Scientist: The target is a bacterial PEGA domain-containing protein: MSLRPQRFARRALVASLLAFAAACTHGAGRAAVSLRLVRKRGAPRDAGVWIDEEYIGPLSYVAARGVRLPVGKHRITVRKAGYFPWDRMVEADREPIVLDVTLDPIPD

The starting minibinder is: SEEQERRRAKKNLELITTILTLVIKEVKKAKREGASDKEIKRRVRRIPKKHIGELPMSAEEAKRLYKTIVDNAPKI

In silico complex, binder last:
């Protein structure tokens, strides 16, 4: 079992990320719900955003664009070194979802 | 899904193990240098600060882990 990425393994990973993006763009006619993240109280712009353990991008980028979520349960995580993680479970059904994101610094 | 939960649990275990390994090393070093319990806690706090934000867990769970590590460090 190779621990080093090989060309086909990297292409499969990239293809999986592109398929996720393509599913979002080809979701017309599918049940999908908008998710909007709102940075509050100086939440760091460069914190990372994961949905269902898949990296989406920096918080500023995701907040500006929004995300379409397929119907069902999803886990939204925002993380940055030096802060406690922010984590929410949401149920995407019919209503648009808006989440306020604040990150709590870890004390010295 | 079960697969997502397994990946989360595996990542949590790996990161917590890394944190604890670093904490144990730092505590042993601090005790060799004659550090007080207070100084041990101060030195140890820096370790979870660097890593705990990457854990795929809730803020409440992460805060409990942080407190447990720091409060018990001198007893290692």
């Amino acid at each position: 079992m190779s621990l080093r990425p090989q060309r086909f393994a990297r292409r499969a990973l990239v293809a999986s990320l592109l398929a996720f993006a393509a599913a979002c763009t080809h979701g017309a006619g599918r049940a999908a719900v908008s998710l909007r993240l709102v940075r509050k109280r100086g939440a760091p712009r460069d914190a990372g955003v994961w949905i269902d353990e898949e990296y989406i991008g920096p918080l500023s980028y995701v907040a500006a664009r929004g995300v379409r979520l397929p119907v069902g349960k999803h886990r939204i995580t925002v993380r940055k070194a030096g802060y406690f993680p922010w984590d929410r479970m949401v149920e995407a059904d019919r209503e648009p979802i808006v989440l306020d994101v604040t990150l709590d610094p870890i004390p010295d | 899904s079960e697969e997502q939960e397994r990946r989360r649990a595996k990542k949590n275990l790996e990161l917590i193990t890394t944190i604890l390994t670093l904490v144990i090393k730092e505590v042993k070093k601090a005790k060799r240098e004659g550090a007080s319990d207070k100084e041990i806690k101060r030195r140890v706090r820096r370790i979870p600060k660097k890593h705990i934000g990457e854990l795929p867990m809730s803020a409440e769970e992460a805060k409990r882990l942080y407190k447990t590590i720091v409060d018990n460090a001198p007893k290692i």

All structures and binding outcomes here are in silico predictions, not measurements.

What does A59Q do? The binder's A59, in helix 3, shares a backbone hydrogen bond with target P85.

Colleague: The variant ranks lower. The glutamine lies against target F84 and D104 and hydrogen-bonds to the D104 backbone, but the P85 bond is gone, as is the contact between binder R8 and target E53. The gains apparently don't cover the losses.

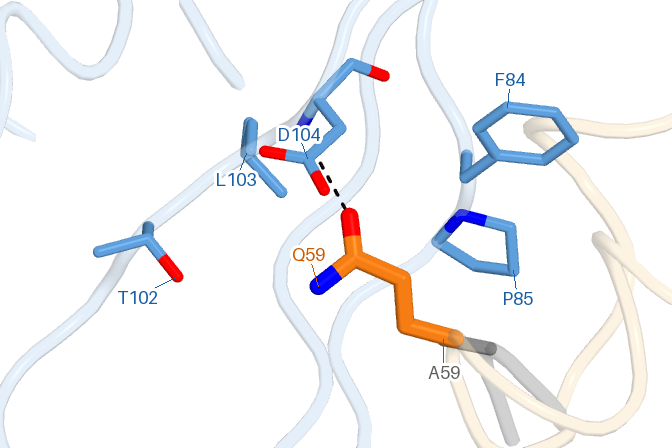
A59Q near target F84, P85 and D104, with the old side chain gray, the new one orange and target residues blue. In every panel, a dashed line is a polar contact in that particular model; the text counts only contacts that most of the models share.

Scientist: And K63I? That helix 3 lysine rests on target F84 and forms a salt bridge with D104.

Colleague: It is predicted to bind worse. Isoleucine still reaches F84 but has no charge to offer D104, which probably explains the drop.

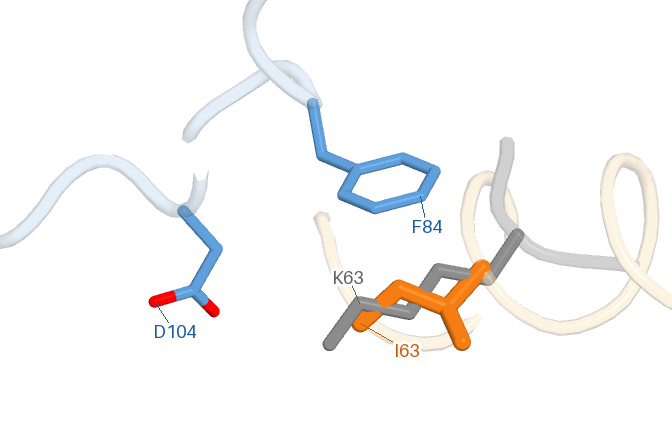
K63I with target F84 and D104.

Scientist: Binder L55, in a loop, grazes target R79 and P85. What about L55V?

Colleague: It underperforms in silico. Valine brushes only R79, and binder A59 loses its backbone bond to P85. Leucine may help seat this part of the binder.

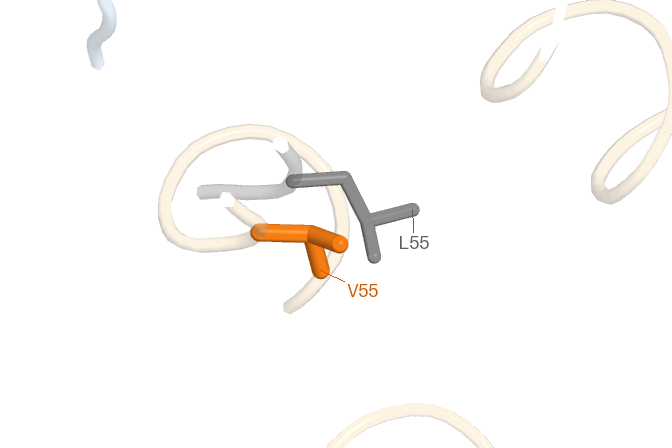
Close-up of L55V.

Scientist: What about K49E in helix 2? The lysine shares a backbone bond with target G82, leans on I106 and forms a salt bridge with D108.

Colleague: It ranks lower. The G82 bond survives, but glutamate leaves I106 and puts a negative charge beside D108, likely turning attraction into repulsion.

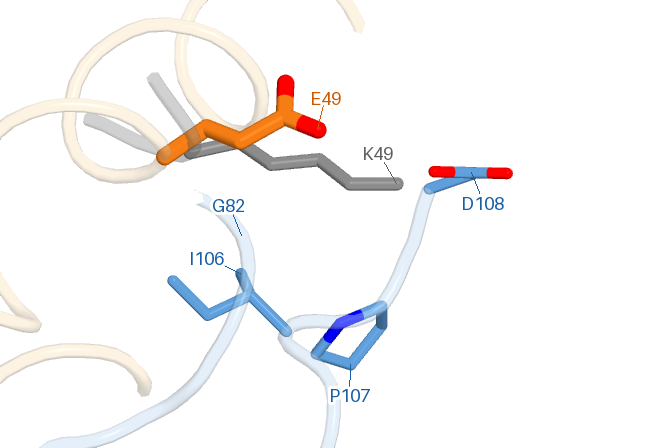
K49E with target G82, I106 and D108.

Scientist: In the same helix, I52 sits against target I106. How does I52M fare?

Colleague: It is predicted to bind better and becomes the working design. Methionine touches both F84 and I106 on the target, and binder K49 gains a hydrogen bond to the I106 backbone. The longer, flexible chain may fit this hydrophobic patch more easily.

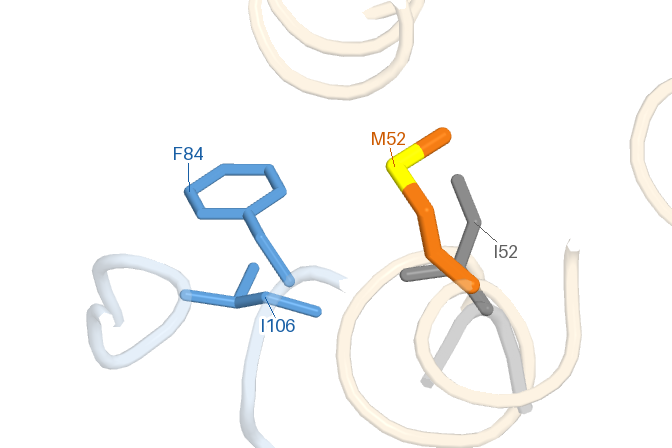
I52M with target F84 and I106.

Scientist: And E5Q? That helix 1 glutamate forms a salt bridge with target R75.

Colleague: It ranks lower than the working design. Glutamine finds no lasting contact, and binder K49 loses its bond to target I106. The negative charge facing R75 seems useful here.

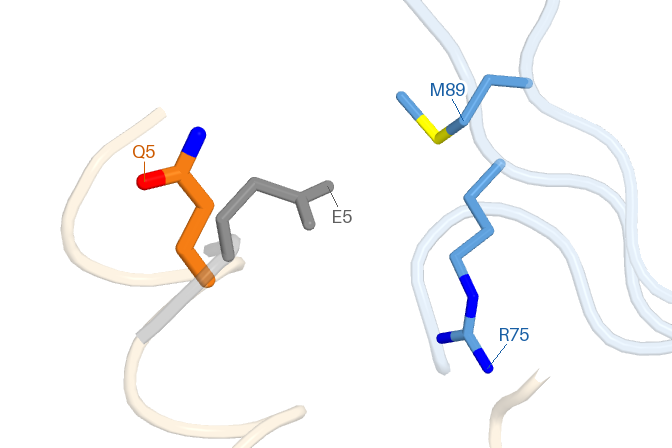
E5Q with target R75 and M89.

Scientist: The backbone of binder E54, in helix 2, hydrogen-bonds to target R79. What does E54P do?

Colleague: It ranks about level and isn't kept. Proline only skims R79, and binder M52 comes away from target F84 and I106, while binder K49 settles against target G82. The lost contacts may be dispensable.

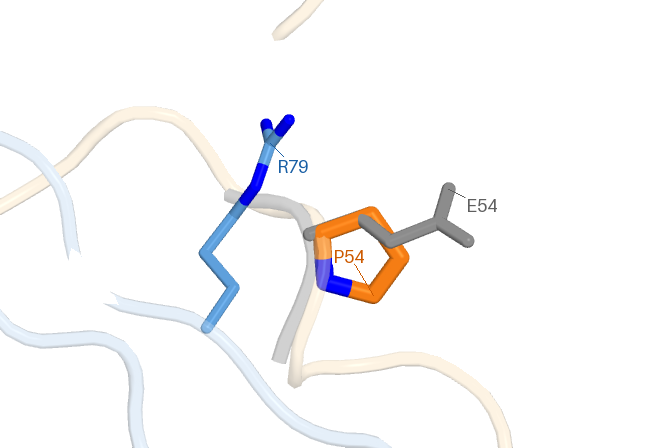
E54P with target R79.

Scientist: What about P48N? This helix 2 proline lightly touches target I106.

Colleague: It outperforms the working design in silico and is carried forward with I52M. Asparagine touches I106 just as lightly. Binder K49 moves against target G82 and loses its bond to I106, while binder M52 leaves target F84 and I106. These contacts don't explain the gain, though removing a proline may relieve strain in the helix.

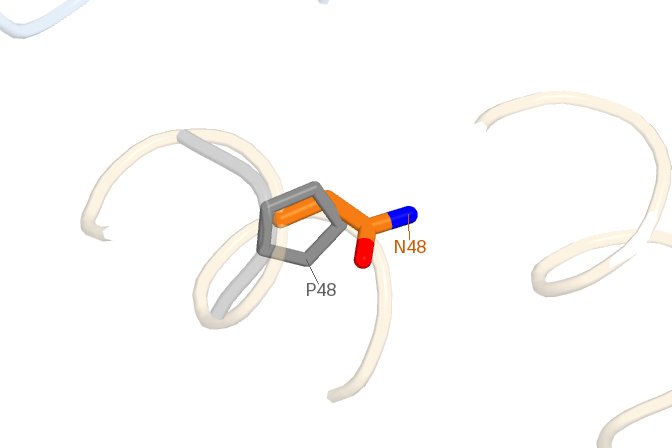
Close-up of P48N.

Scientist: And K10R, at a helix 1 position with no persistent target contact?

Colleague: Predicted binding is about the same, so lysine stays. Arginine keeps the charge and finds no partner either.

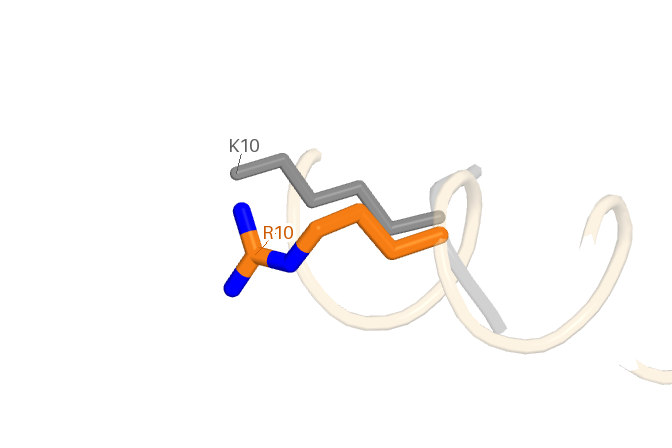
Close-up of K10R.

Scientist: The binder's loop residue P56 brushes target R79 and D87. How does P56S do?

Colleague: It ranks higher and joins the working design. Serine hydrogen-bonds to target E53, which proline has no donor for. That bond may help, as may a less constrained loop.

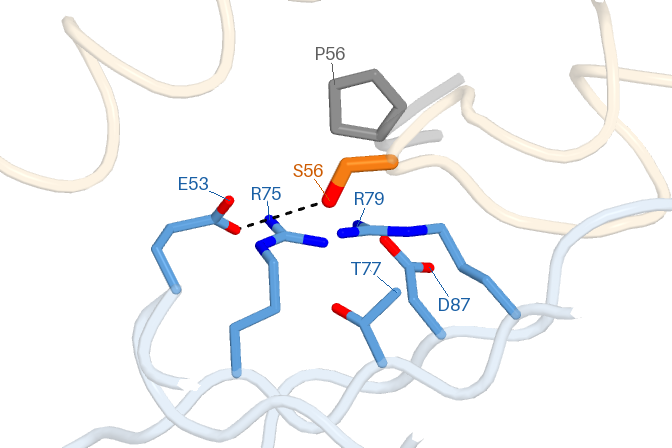
P56S with target E53, R79 and D87.

Scientist: Binder R8, in helix 1, lies against target E53 and R75, close to the latter's positive charge. What about R8V?

Colleague: The ranking hardly moves, and R8 stays. Valine keeps both contacts without the repulsion, and its neighbors change partners. Binder Q4 bonds to target D52, binder R7 pairs with target E53, and binder S56 switches from target E53 to R75, while binder E5 loses its salt bridge. Gains and losses may cancel.

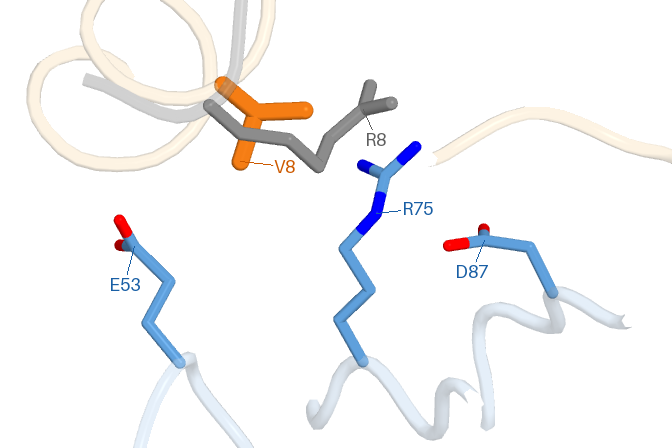
R8V with target E53, R75 and D87.

Scientist: And G53R? This helix 2 glycine makes glancing contact with target R79, K80, Y83, P85 and I106.

Colleague: It is predicted to bind far worse. Arginine meets target A81 and bonds to R79 through its backbone. Despite new polar contacts elsewhere, binder R8 and S56 lose target E53, and binder K49 no longer rests on target D108. A large side chain in this close space probably shifts the binder.

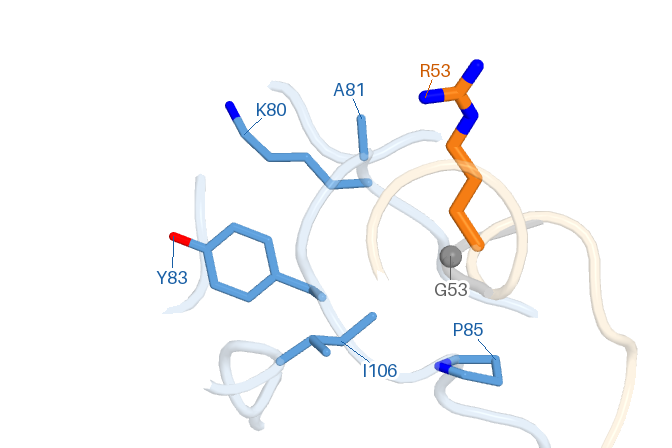
G53R with target K80, A81, Y83, P85 and I106.

Scientist: Back at binder A59, with its backbone bond to target P85, what does A59M do?

Colleague: It roughly ties with the working design and isn't adopted. Methionine keeps the bond and adds contact with target L103 and D104. Set beside A59Q, this suggests that a longer side chain is tolerated when the backbone bond holds.

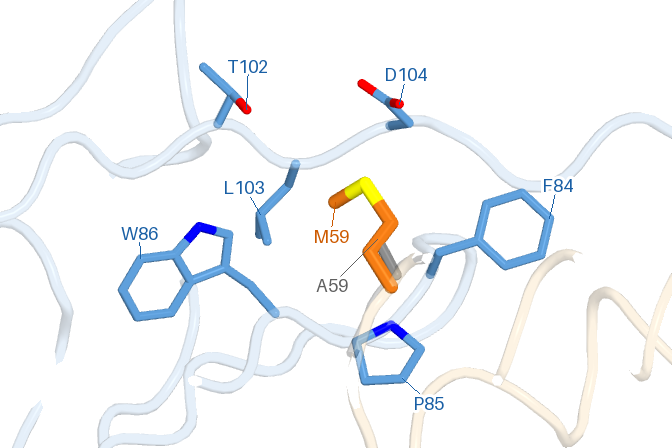
A59M with target P85, L103 and D104.

Scientist: What about G53K, at the glycine that skims target R79, K80, Y83, P85 and I106?

Colleague: It ranks far lower. Lysine presses on target K80 and A81 and makes a backbone bond to R79, and the same contacts with target E53 and D108 vanish as with arginine. Crowding is again plausible, though both mutations also add positive charge near R79 and K80 and sacrifice glycine's backbone freedom.

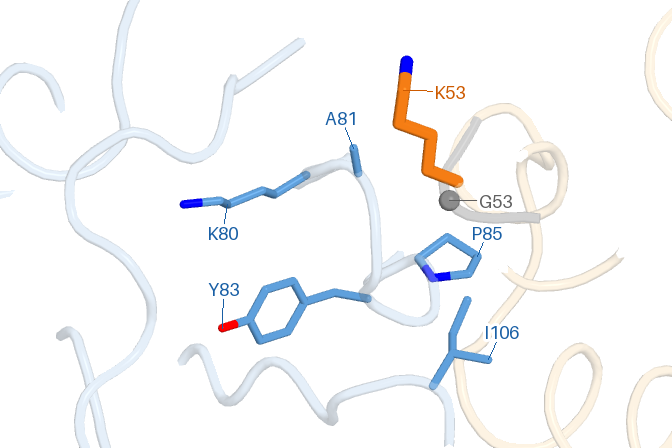
G53K with target K80, A81, Y83, P85 and I106.

Scientist: And L55Q, replacing the loop leucine at the edge of target R79 and P85?

Colleague: It underperforms by a wide margin in silico. Glutamine grazes those residues and target T77, while binder S56 gains hydrogen bonds to target T77 and D87, so the contacts don't account for the fall. Taken with L55V, it suggests that leucine's shape and hydrophobicity support the loop.

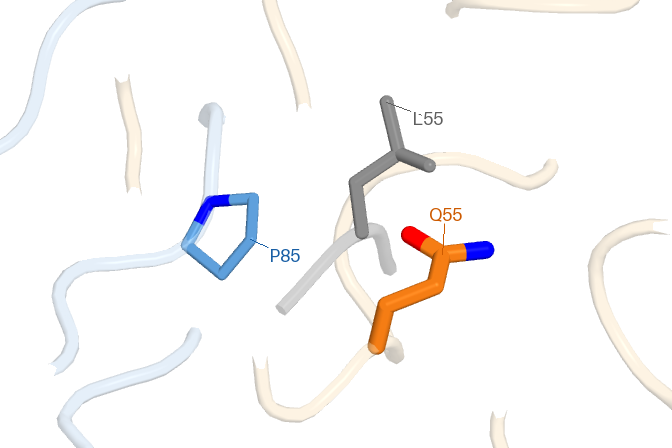
L55Q with target P85.

Scientist: Binder Q4, in helix 1, just reaches target D52 and E53. How does Q4L fare?

Colleague: There is no real change in rank, so it isn't kept. Leucine makes the same faint contacts. Binder S56 loses its bond to target E53, hinting that this bond isn't all that serine contributes.

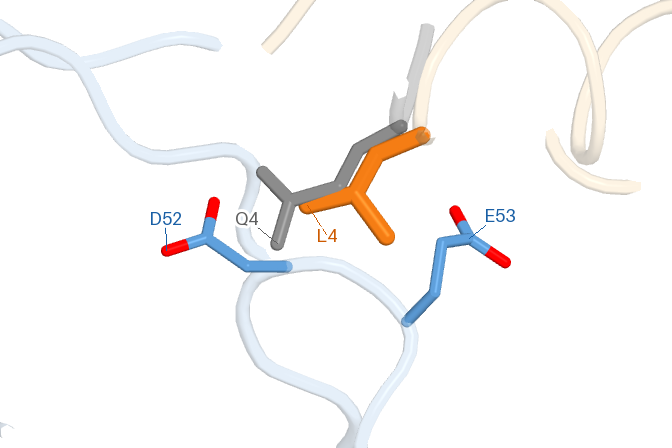
Q4L with target D52 and E53.

Scientist: What about Y66G? That helix 3 tyrosine lies across target F84, I106 and P107 and hydrogen-bonds to the P107 backbone.

Colleague: The variant is predicted to bind worse. Glycine holds none of those contacts, and new bonds from binder K49 to target G82 and binder S56 to target T77 don't compensate. The ring likely matters for covering this hydrophobic patch, and glycine may also weaken the helix.

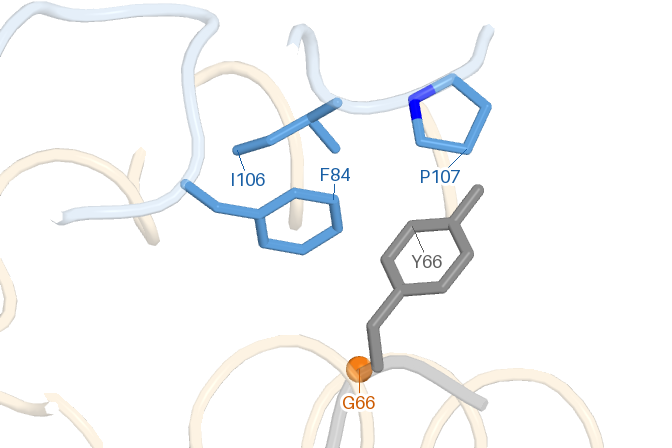
Y66G with target F84, I106 and P107.

Scientist: And Q4H, at the glutamine on the fringe of target D52 and E53?

Colleague: It ranks about the same, and glutamine stays. Histidine makes fuller contact with D52, but this peripheral position seems to count for little.

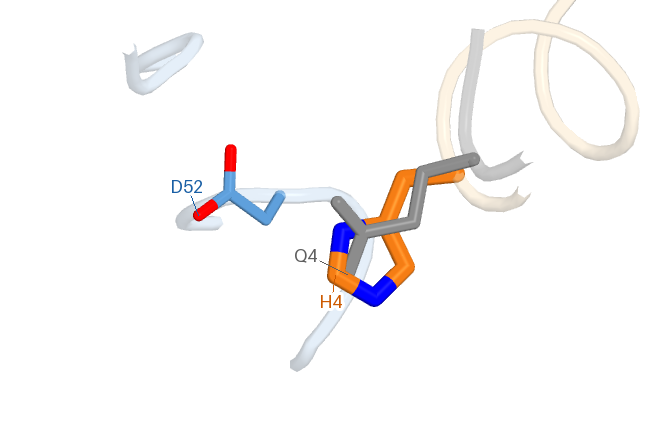
Q4H with target D52.

Scientist: Binder E54 now only brushes target R79. What does E54H do?

Colleague: Predicted binding is essentially unchanged, so it isn't carried forward. Histidine lightly touches target R79 and A81. As with E54P, the glutamate side chain appears replaceable.

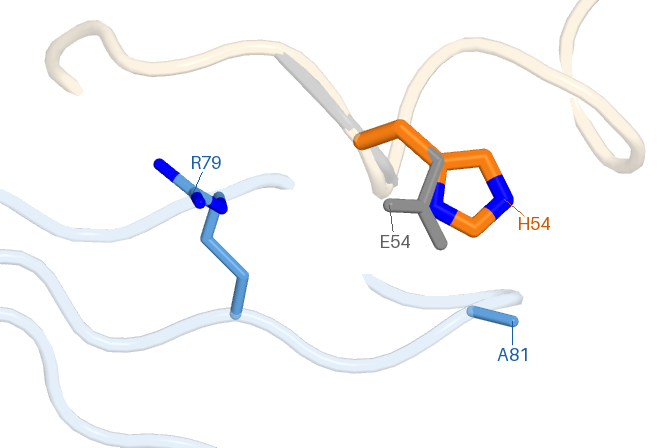
E54H with target R79 and A81, the old binder overlaid on the new pose.

Scientist: Which design ranks highest overall?

Colleague: P48N+I52M+P56S, which is predicted to bind far better than the start and has a confidently modelled interface: SEEQERRRAKKNLELITTILTLVIKEVKKAKREGASDKEIKRRVRRINKKHMGELSMSAEEAKRLYKTIVDNAPKI

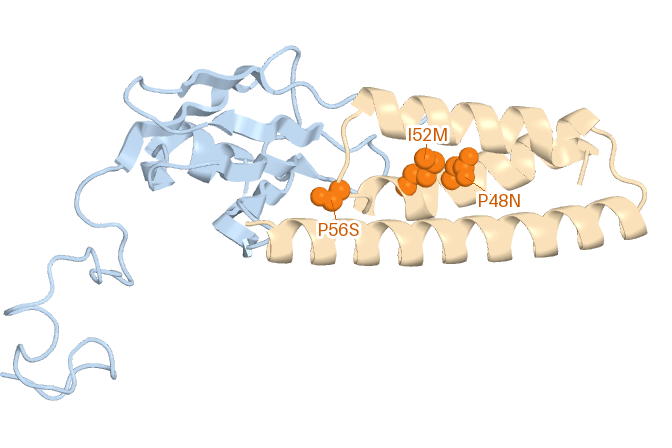
The final complex, with the target pale blue, the binder pale orange and the side chains of P48N+I52M+P56S as orange spheres.

Scientist: So what does this target want from a binder?

Colleague: The predictions favor hydrophobic cover for target F84, P85, I106 and P107, supplied by the binder's aromatic Y66, small A62 and the long chains of K49 and K63, along with a backbone bond from binder position 59 to target P85. Around that patch they favor opposite charges: binder K49 with target D108, binder K63 with target D104, and binder E5 with target R75.

Within the binder, they favor methionine at 52, although its direct contacts don't persist, and asparagine at 48 and serine at 56 over proline. Positions 4, 8, 10 and 54 tolerate the mutations tried. The changes to avoid are removing or reversing the paired charges, stripping the ring from 66, putting a long, positive side chain in place of G53, and making L55 shorter or polar. G53 and L55 make only light contact with the target, yet mutations there bring the largest predicted losses.